Client: What is the target, and where does the binder sit?

Consultant: It is a ribosome-associated protein of the HPF/RaiA family, from Nocardioides. The binder, a nanobody, covers a face of charged strands and an adjoining loop. Every structure and outcome here is computed; none is measured.

Client: Here are the sequences, each numbered sequentially, without an antibody numbering scheme.

Target: MEIQINADKHVAVDDQLRDRVREELDSVLAHVEHTVTRVEVHFRDDSPVRAVGPHIRCLLEARPSGREPVTVEAIAATATEALVGARHKLEARLQHVFDRVGATRLRATIRGR

Starting nanobody: QVQLVESGGGLVQPGGSLRLSCAASGFTLSDYAVNWYRQVPGQGLEWVTSIYVDGETNYADSVKGRFTVSRDNPKSTVSLQMNSLKPEDTGVYYCMARDRFYADLLHWGQGTQVTVSS

A model of the two together, with the target as the first chain:
């Protein structure tokens, strides 16, 4: 699975953030196995001029094979928090989109135990 | 003024071809993923195909191999070549452009009618 990370010049993407992105997305995408082959991640500093603190936006665009893209976003004070918020939304959206397949897998798994 | 306009729809016999166009003005199309949807009579809105900012494409199984999406960023257009058309392809075709940075920044066209009938 390919992950592409982009950021505007106001958001630093260091090795720690890159590792965290991979961790968060691997945990979500394990449940959809080989259907999602690419996720685009974008960080942007969306702070208003008069903001008290940072408003970091994280957008995730998942590209399921043969299905429409799933795009989610979250805003938080840090890039890591925004990523975690967006990941939760992505997980919920993918579970809903694949409910029929997921329910079938769950039933098959329970019966095969 | 931001505008996204589809064109190229019409009446065609089964097995025929149409080329739809989606033209953008007032915004930078190269920063947008572009999606085609269709409203089939008696059904909800159905996703047809996407072309992403990086040029990657994805197709619904029902159109794969018959439809080809392409983008021309200098001309601010996306095209949908539709071949081997079937009656079930009949519907109103919409393009939608979504910004690569903001999920709620998107633009819809007004749609173009495609009718496939003998």
């Amino acid at each position: 699975m390919e992950i592409q990370i982009n950021a505007d010049k106001h958001v630093a993407v260091d090795d720690q953030l890159r590792d965290r992105v991979r961790e968060e997305l691997d945990s979500v995408l394990a449940h959809v196995e080989h259907t999602v082959t690419r996720v685009e991640v974008h960080f942007r500093d969306d702070s208003p001029v008069r903001a008290v603190g940072p408003h970091i936006r994280c957008l995730l665009e998942a590209r399921p094979s043969g299905r429409e893209p799933v795009t989610v976003e979250a805003i938080a004070a840090t890039a890591t928090e925004a990523l975690v918020g967006a990941r939760h939304k992505l997980e919920a959206r993918l579970q809903h989109v694949f409910d029929r397949v997921g329910a079938t897998r769950l039933r098959a798994t329970i019966r095969g135990r | 003024q931001v505008q996204l306009v589809e064109s190229g729809g019409g009446l065609v016999q089964p097995g025929g071809s149409l080329r739809l166009s989606c033209a953008a003005s007032g915004f930078t199309l190269s920063d947008y993923a572009v999606n085609w949807y269709r409203q089939v009579p008696g059904q909800g809105l159905e996703w047809v195909t996407s072309i992403y900012v990086d040029g990657e494409t994805n197709y619904a199984d029902s159109v794969k191999g018959r439809f080809t999406v392409s983008r021309d960023n200098p001309k601010s257009t996306v095209s949908l070549q539709m071949n081997s058309l079937k009656p079930e392809d009949t519907g109103v075709y919409y393009c939608m452009a979504r910004d690569r940075f903001y999920a709620d920044l998107l633009h819809w066209g007004q749609g173009t009618q495609v009718t496939v009938s003998s």

Take Y52R+N58S+F101L. In CDR2, Y52 lies against target E61, R63 and P69, and N58 hydrogen-bonds to the target's loop backbone. In CDR3, F101 meets target H42 and R44.

Consultant: This is predicted to bind far more weakly, with no reliable placement. The three swaps may share the blame.

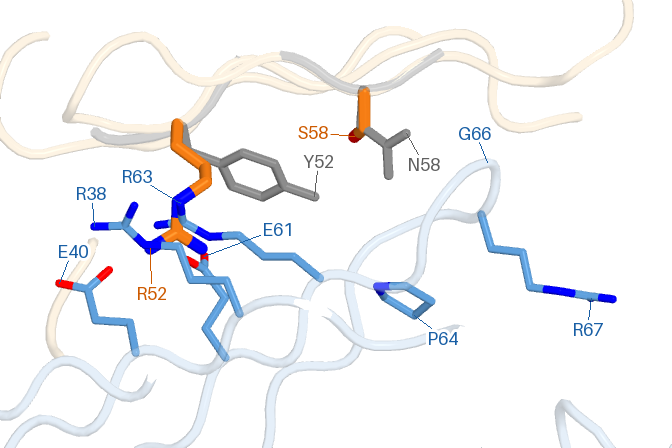
Y52R and N58S overlaid on the earlier pose near target E61, R63 and G66, with old side chains gray, new ones orange and target residues blue. These views use one predicted model apiece and draw its polar contacts as dashes; some don't hold up in repeat predictions, and the text doesn't count them.

Client: And S50R, where CDR2's serine just grazes target P69?

Consultant: Predicted binding is far weaker, with no trustworthy pose. Arginine is probably too large here.

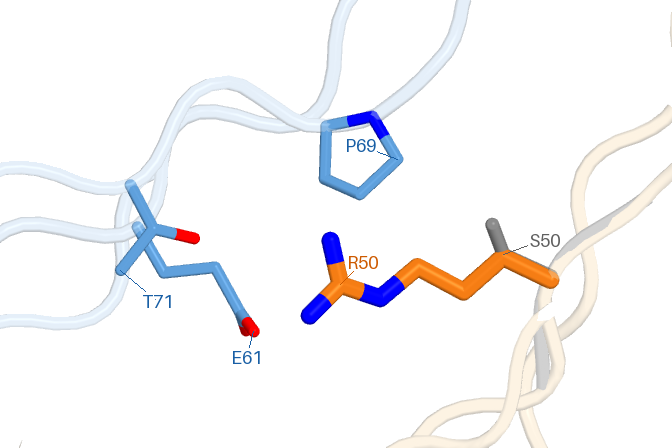
S50R overlaid on the earlier pose near target E61, P69 and T71.

Client: D54P+Y59E+A103I? D54 forms salt bridges with target R38 and R63, Y59 brushes target G66, and A103's backbone hydrogen-bonds to target E73.

Consultant: It is expected to bind far more weakly, and its position is uncertain. Removing D54's charge is one possible cause.

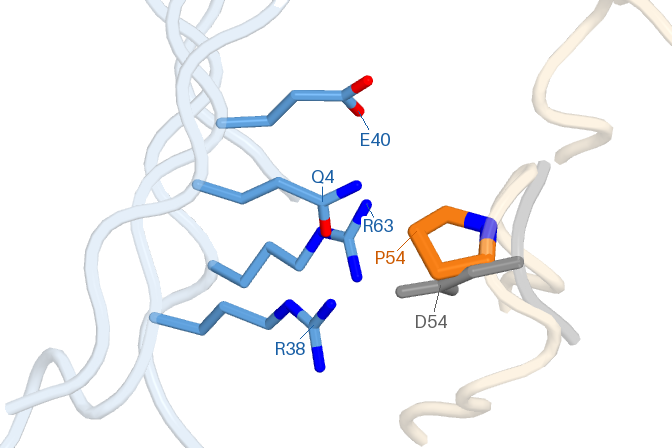
D54P overlaid on the earlier pose near target R38 and R63.

Client: What about S50T, at the serine bordering target P69?

Consultant: That is predicted to bind more tightly and becomes the working design. Threonine rests against the proline, its extra methyl probably filling a small gap.

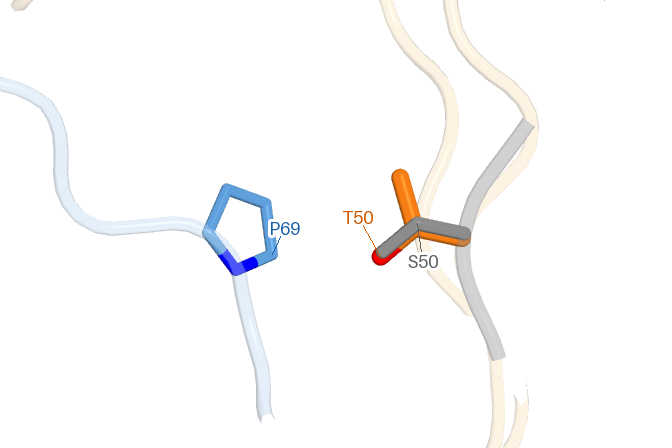
S50T beside target P69.

Client: A33G+Y52K+D54G+R100M? A33, in CDR1, skims target E61. Y52 and D54 flank target R63, and R100 now only grazes target H42 and L59.

Consultant: Far weaker binding is predicted, with no dependable pose. Losing both a ring and an acid beside that arginine may explain it.

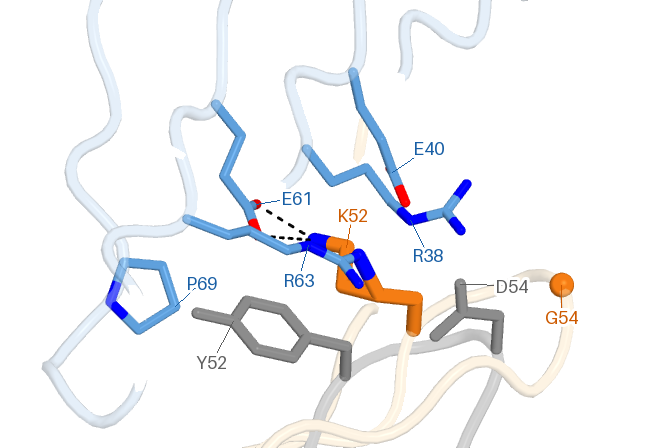
Y52K and D54G near target R38, E61 and R63.

Client: A103Y alone, replacing the alanine against target E73?

Consultant: It is predicted to bind more weakly. The ring reaches target T71 and E73, but the backbone hydrogen bond disappears, perhaps outweighing the added contact in this setting.

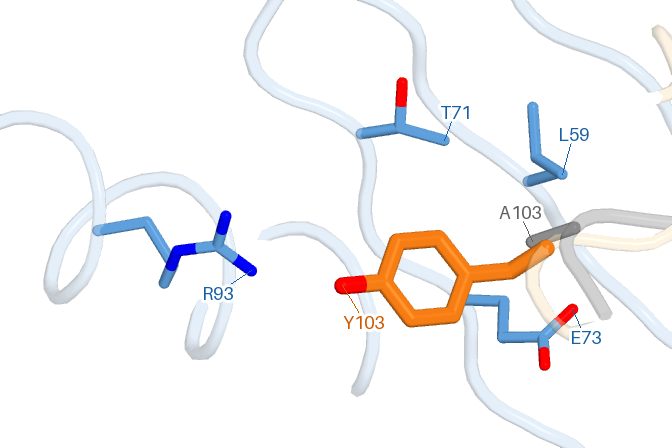
A103Y near target T71 and E73.

Client: Y52N+D54E+N58E? The first two residues adjoin target R63, while N58 bonds to the backbone of target P64, G66 and R67.

Consultant: The prediction is far weaker binding and no settled placement. Even with an acid kept at 54, the ring and N58's amide may be missed.

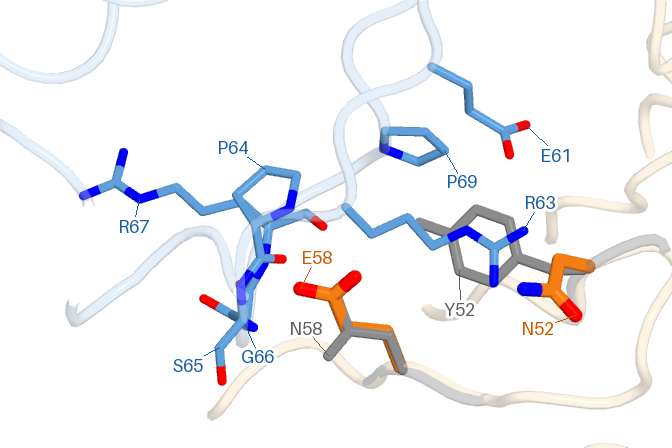
N58E and Y52N overlaid on the earlier pose near target R63, P64, G66 and R67.

Client: Y52D+E56Y+R98L+D104P? Y52 and E56 engage target R63, R98 touches target T71, and D104 sits near the like-charged target E73.

Consultant: This too is modelled to bind far more weakly, without a credible pose. Any relief from repulsion seems outweighed.

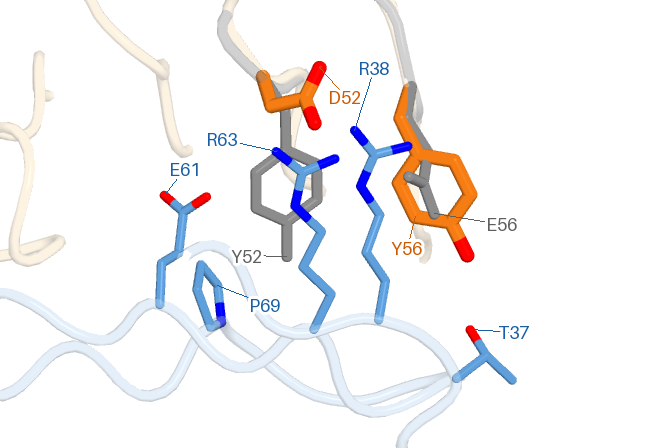
Y52D and E56Y overlaid on the earlier pose near target R38, E61 and R63.

Client: T50M+Y52Q+E56L+A103R? T50 and Y52 share target P69, E56 pairs with target R63, and A103 meets target E73.

Consultant: It is predicted to bind far more weakly. With no reliable complex, crowding at 50 and lost CDR2 contacts remain guesses.

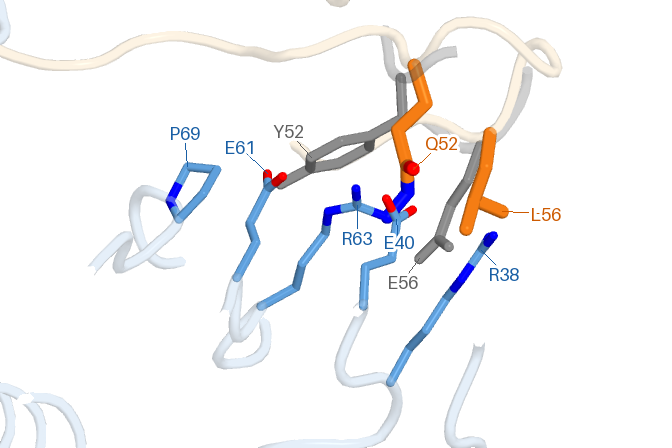
Y52Q and E56L near target E61, R63 and P69.

Client: N35W+R98K+R100S+Y102V? N35 brushes target P69, R98 meets target T71, R100 skims target H42, and Y102 hydrogen-bonds to target R44 and D46.

Consultant: Expected binding is far weaker, with the pose unresolved. Tryptophan may not fit, and valine cannot make tyrosine's side-chain hydrogen bonds.

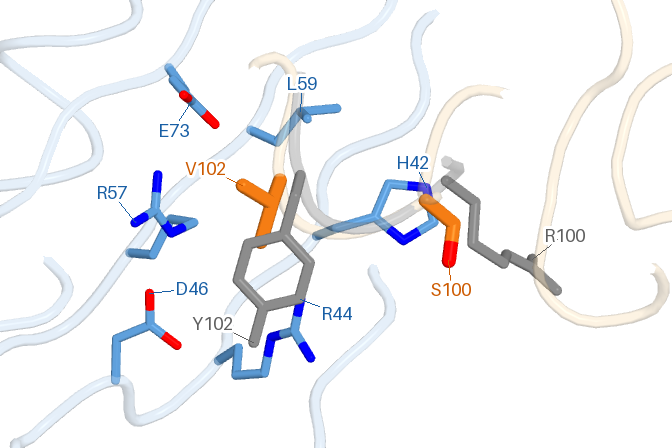
Y102V and R100S near target H42, R44 and D46.

Client: Y52D by itself, replacing the ring over target E61, R63 and P69?

Consultant: That alone is predicted to bind far more weakly, leaving no convincing pose. Aspartate presumably gives up the broad ring contact and puts negative charge near target E61.

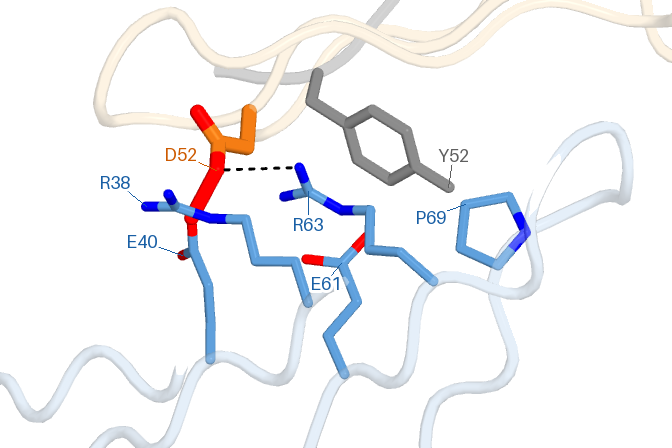
Y52D near target E61, R63 and P69.

Client: D31G+A33R+A103Y? D31 has no lasting contact, A33 grazes target E61, and A103 bonds to target E73.

Consultant: This is predicted to bind more tightly and becomes the working design. R33 forms a salt bridge with target E61, hydrogen-bonds to target T71 and leans on target P69. Y103 covers target T71 and E73. F101 gains a backbone bond to target R44, while Y102 loses its hydrogen bonds and R98 loosens from target T71. Since A103Y alone hurt, R33 is the likeliest help, though it is not isolated.

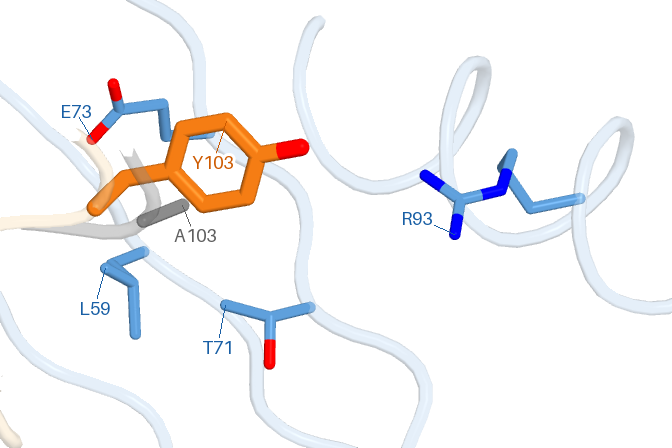
A103Y near target T71 and E73, with the old binder overlaid on the new pose.

Client: L106F, at a CDR3 position without persistent target contact?

Consultant: Predicted binding is about the same. Phenylalanine finds no steady partner either, so the working design stands.

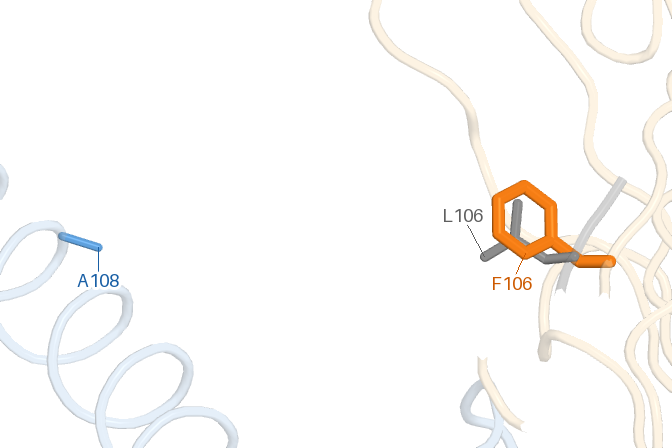
L106F with target A108.

Client: R33A+F101Y+Y103A+L106E? R33 pairs with target E61, F101 meets target H42 and R44, Y103 covers target T71 and E73, and L106 has no partner.

Consultant: It is predicted to bind more weakly. The pose shifts, and Y101 lies against target H42 and R44. Some earlier contacts return, but the salt bridges from R33 and from R100 to target E40 vanish, plausibly causing the decline.

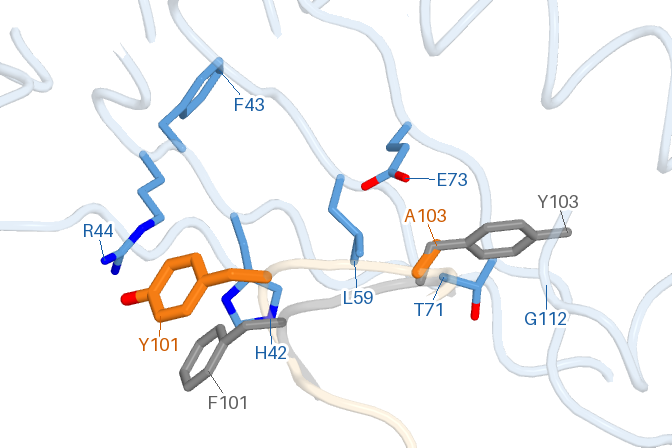
F101Y and Y103A near target H42, R44, T71 and E73.

Client: Y103D, replacing the ring on target T71 and E73?

Consultant: The model has it binding far more weakly. Aspartate hydrogen-bonds to target T71 but sits close to target E73, so repulsion probably compounds the loss of the ring.

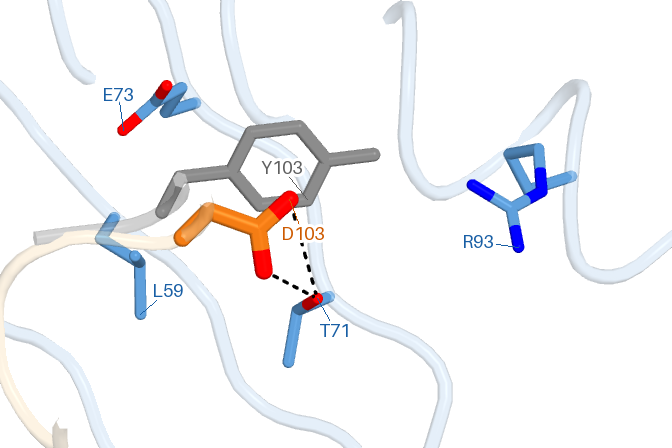
Y103D near target T71 and E73.

Client: D99Y+F101Y+L105D+L106F? Only F101 has steady contacts, with target H42 and R44.

Consultant: Tighter binding is predicted, making this the working design. The pose shifts, Y101 also reaches target N6, and framework W108 meets target I110. The other new residues have no steady target contact but might reshape CDR3, so no single swap earns the credit.

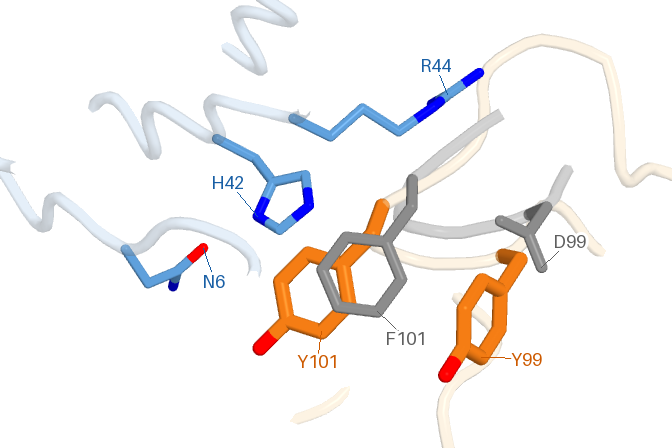
F101Y and D99Y near target N6, H42 and R44.

Client: N35S+D54S+R100W+Y102S? N35 rests on target P69, D54 and R100 form salt bridges with target R63 and E40 respectively, and Y102 lies along target R44.

Consultant: This is expected to bind far more weakly, with no secure placement. Stripping charge pairs and close contacts together is probably too costly.

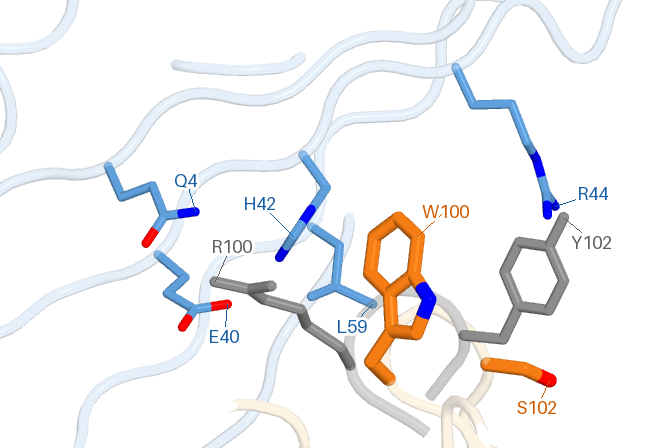
R100W and Y102S near target E40, H42 and R44.

Client: E56D+R98F+Y103H? E56 pairs with target R63, R98 brushes target T71, and Y103 covers target T71 and E73.

Consultant: Predicted binding is far weaker. D56 keeps the salt bridge, F98 meets target T71, and H103 keeps tyrosine's partners. N35 loosens from target P69 and Y101 from target N6, but the contacts hardly explain so large a drop.

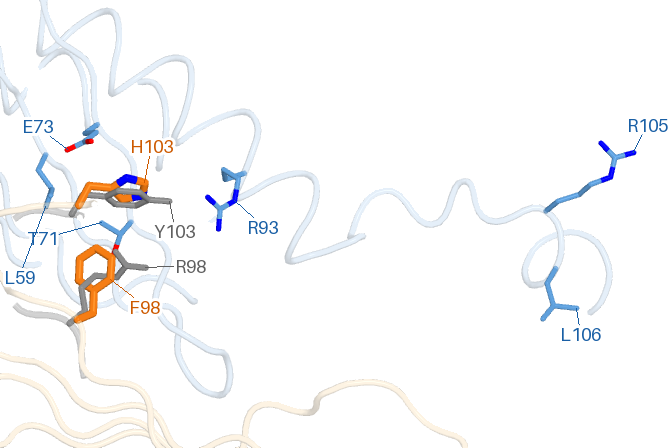
Y103H and R98F near target T71 and E73.

Client: Y52W+Y59L+R98T+R100L? Y52 spans target E61, R63 and P69, Y59 and R98 graze target G66 and T71, and R100 pairs with target E40.

Consultant: It is predicted to bind far more weakly. W52 adds a hydrogen bond to target E61, and L100 touches target H42. But the pose shifts, the salt bridge to target E40 goes, and R33 slips from target P69 and T71. The larger ring may displace its neighbours, though other swaps could contribute.

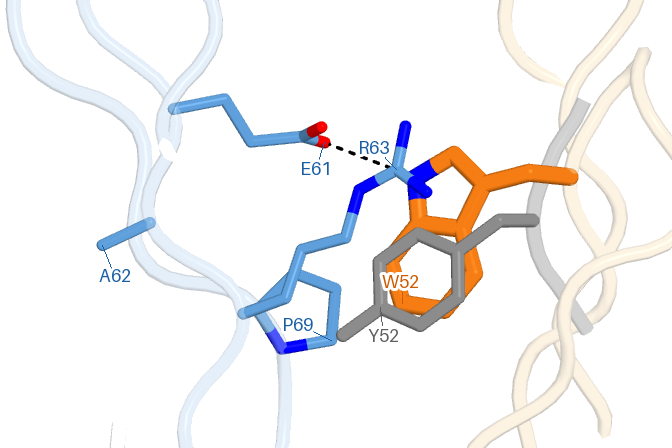
Y52W near target E61, R63 and P69.

Client: Which design is best overall?

Consultant: The one from step 16, carrying D31G+A33R+S50T+D99Y+F101Y+A103Y+L105D+L106F. It is predicted to bind far more tightly than the start, with a confidently modelled interface.

Final nanobody: QVQLVESGGGLVQPGGSLRLSCAASGFTLSGYRVNWYRQVPGQGLEWVTTIYVDGETNYADSVKGRFTVSRDNPKSTVSLQMNSLKPEDTGVYYCMARYRYYYDDFHWGQGTQVTVSS

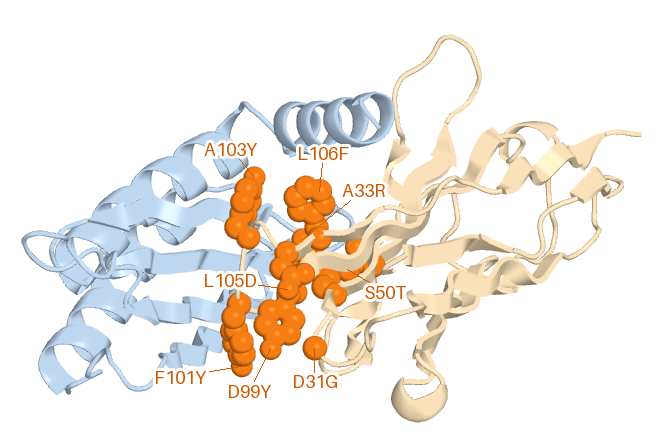
The whole final complex, with the target pale blue, the binder pale orange and side chains that differ from the start as orange spheres.

Client: So what does this target want?

Consultant: The predictions favor a close fit around target P69, with threonine at binder position 50 and tyrosine at 52, the best-isolated preferences. Binder N58 bonds to the adjoining loop's backbone, while framework Y37 and W47 meet target E68, though those two are never varied.

Combined swaps suggest matching the charges: binder arginines at 33 and 100 for target E61 and E40, and acids at 54 and 56 for target R63. Binder tyrosines at 101 and 102 cover target H42 and R44, while tyrosine at 103 appears in improved designs only with the CDR1 swaps.

The predictions argue against arginine at binder position 50, aspartate at 52 or 103, and trading several established contacts at once.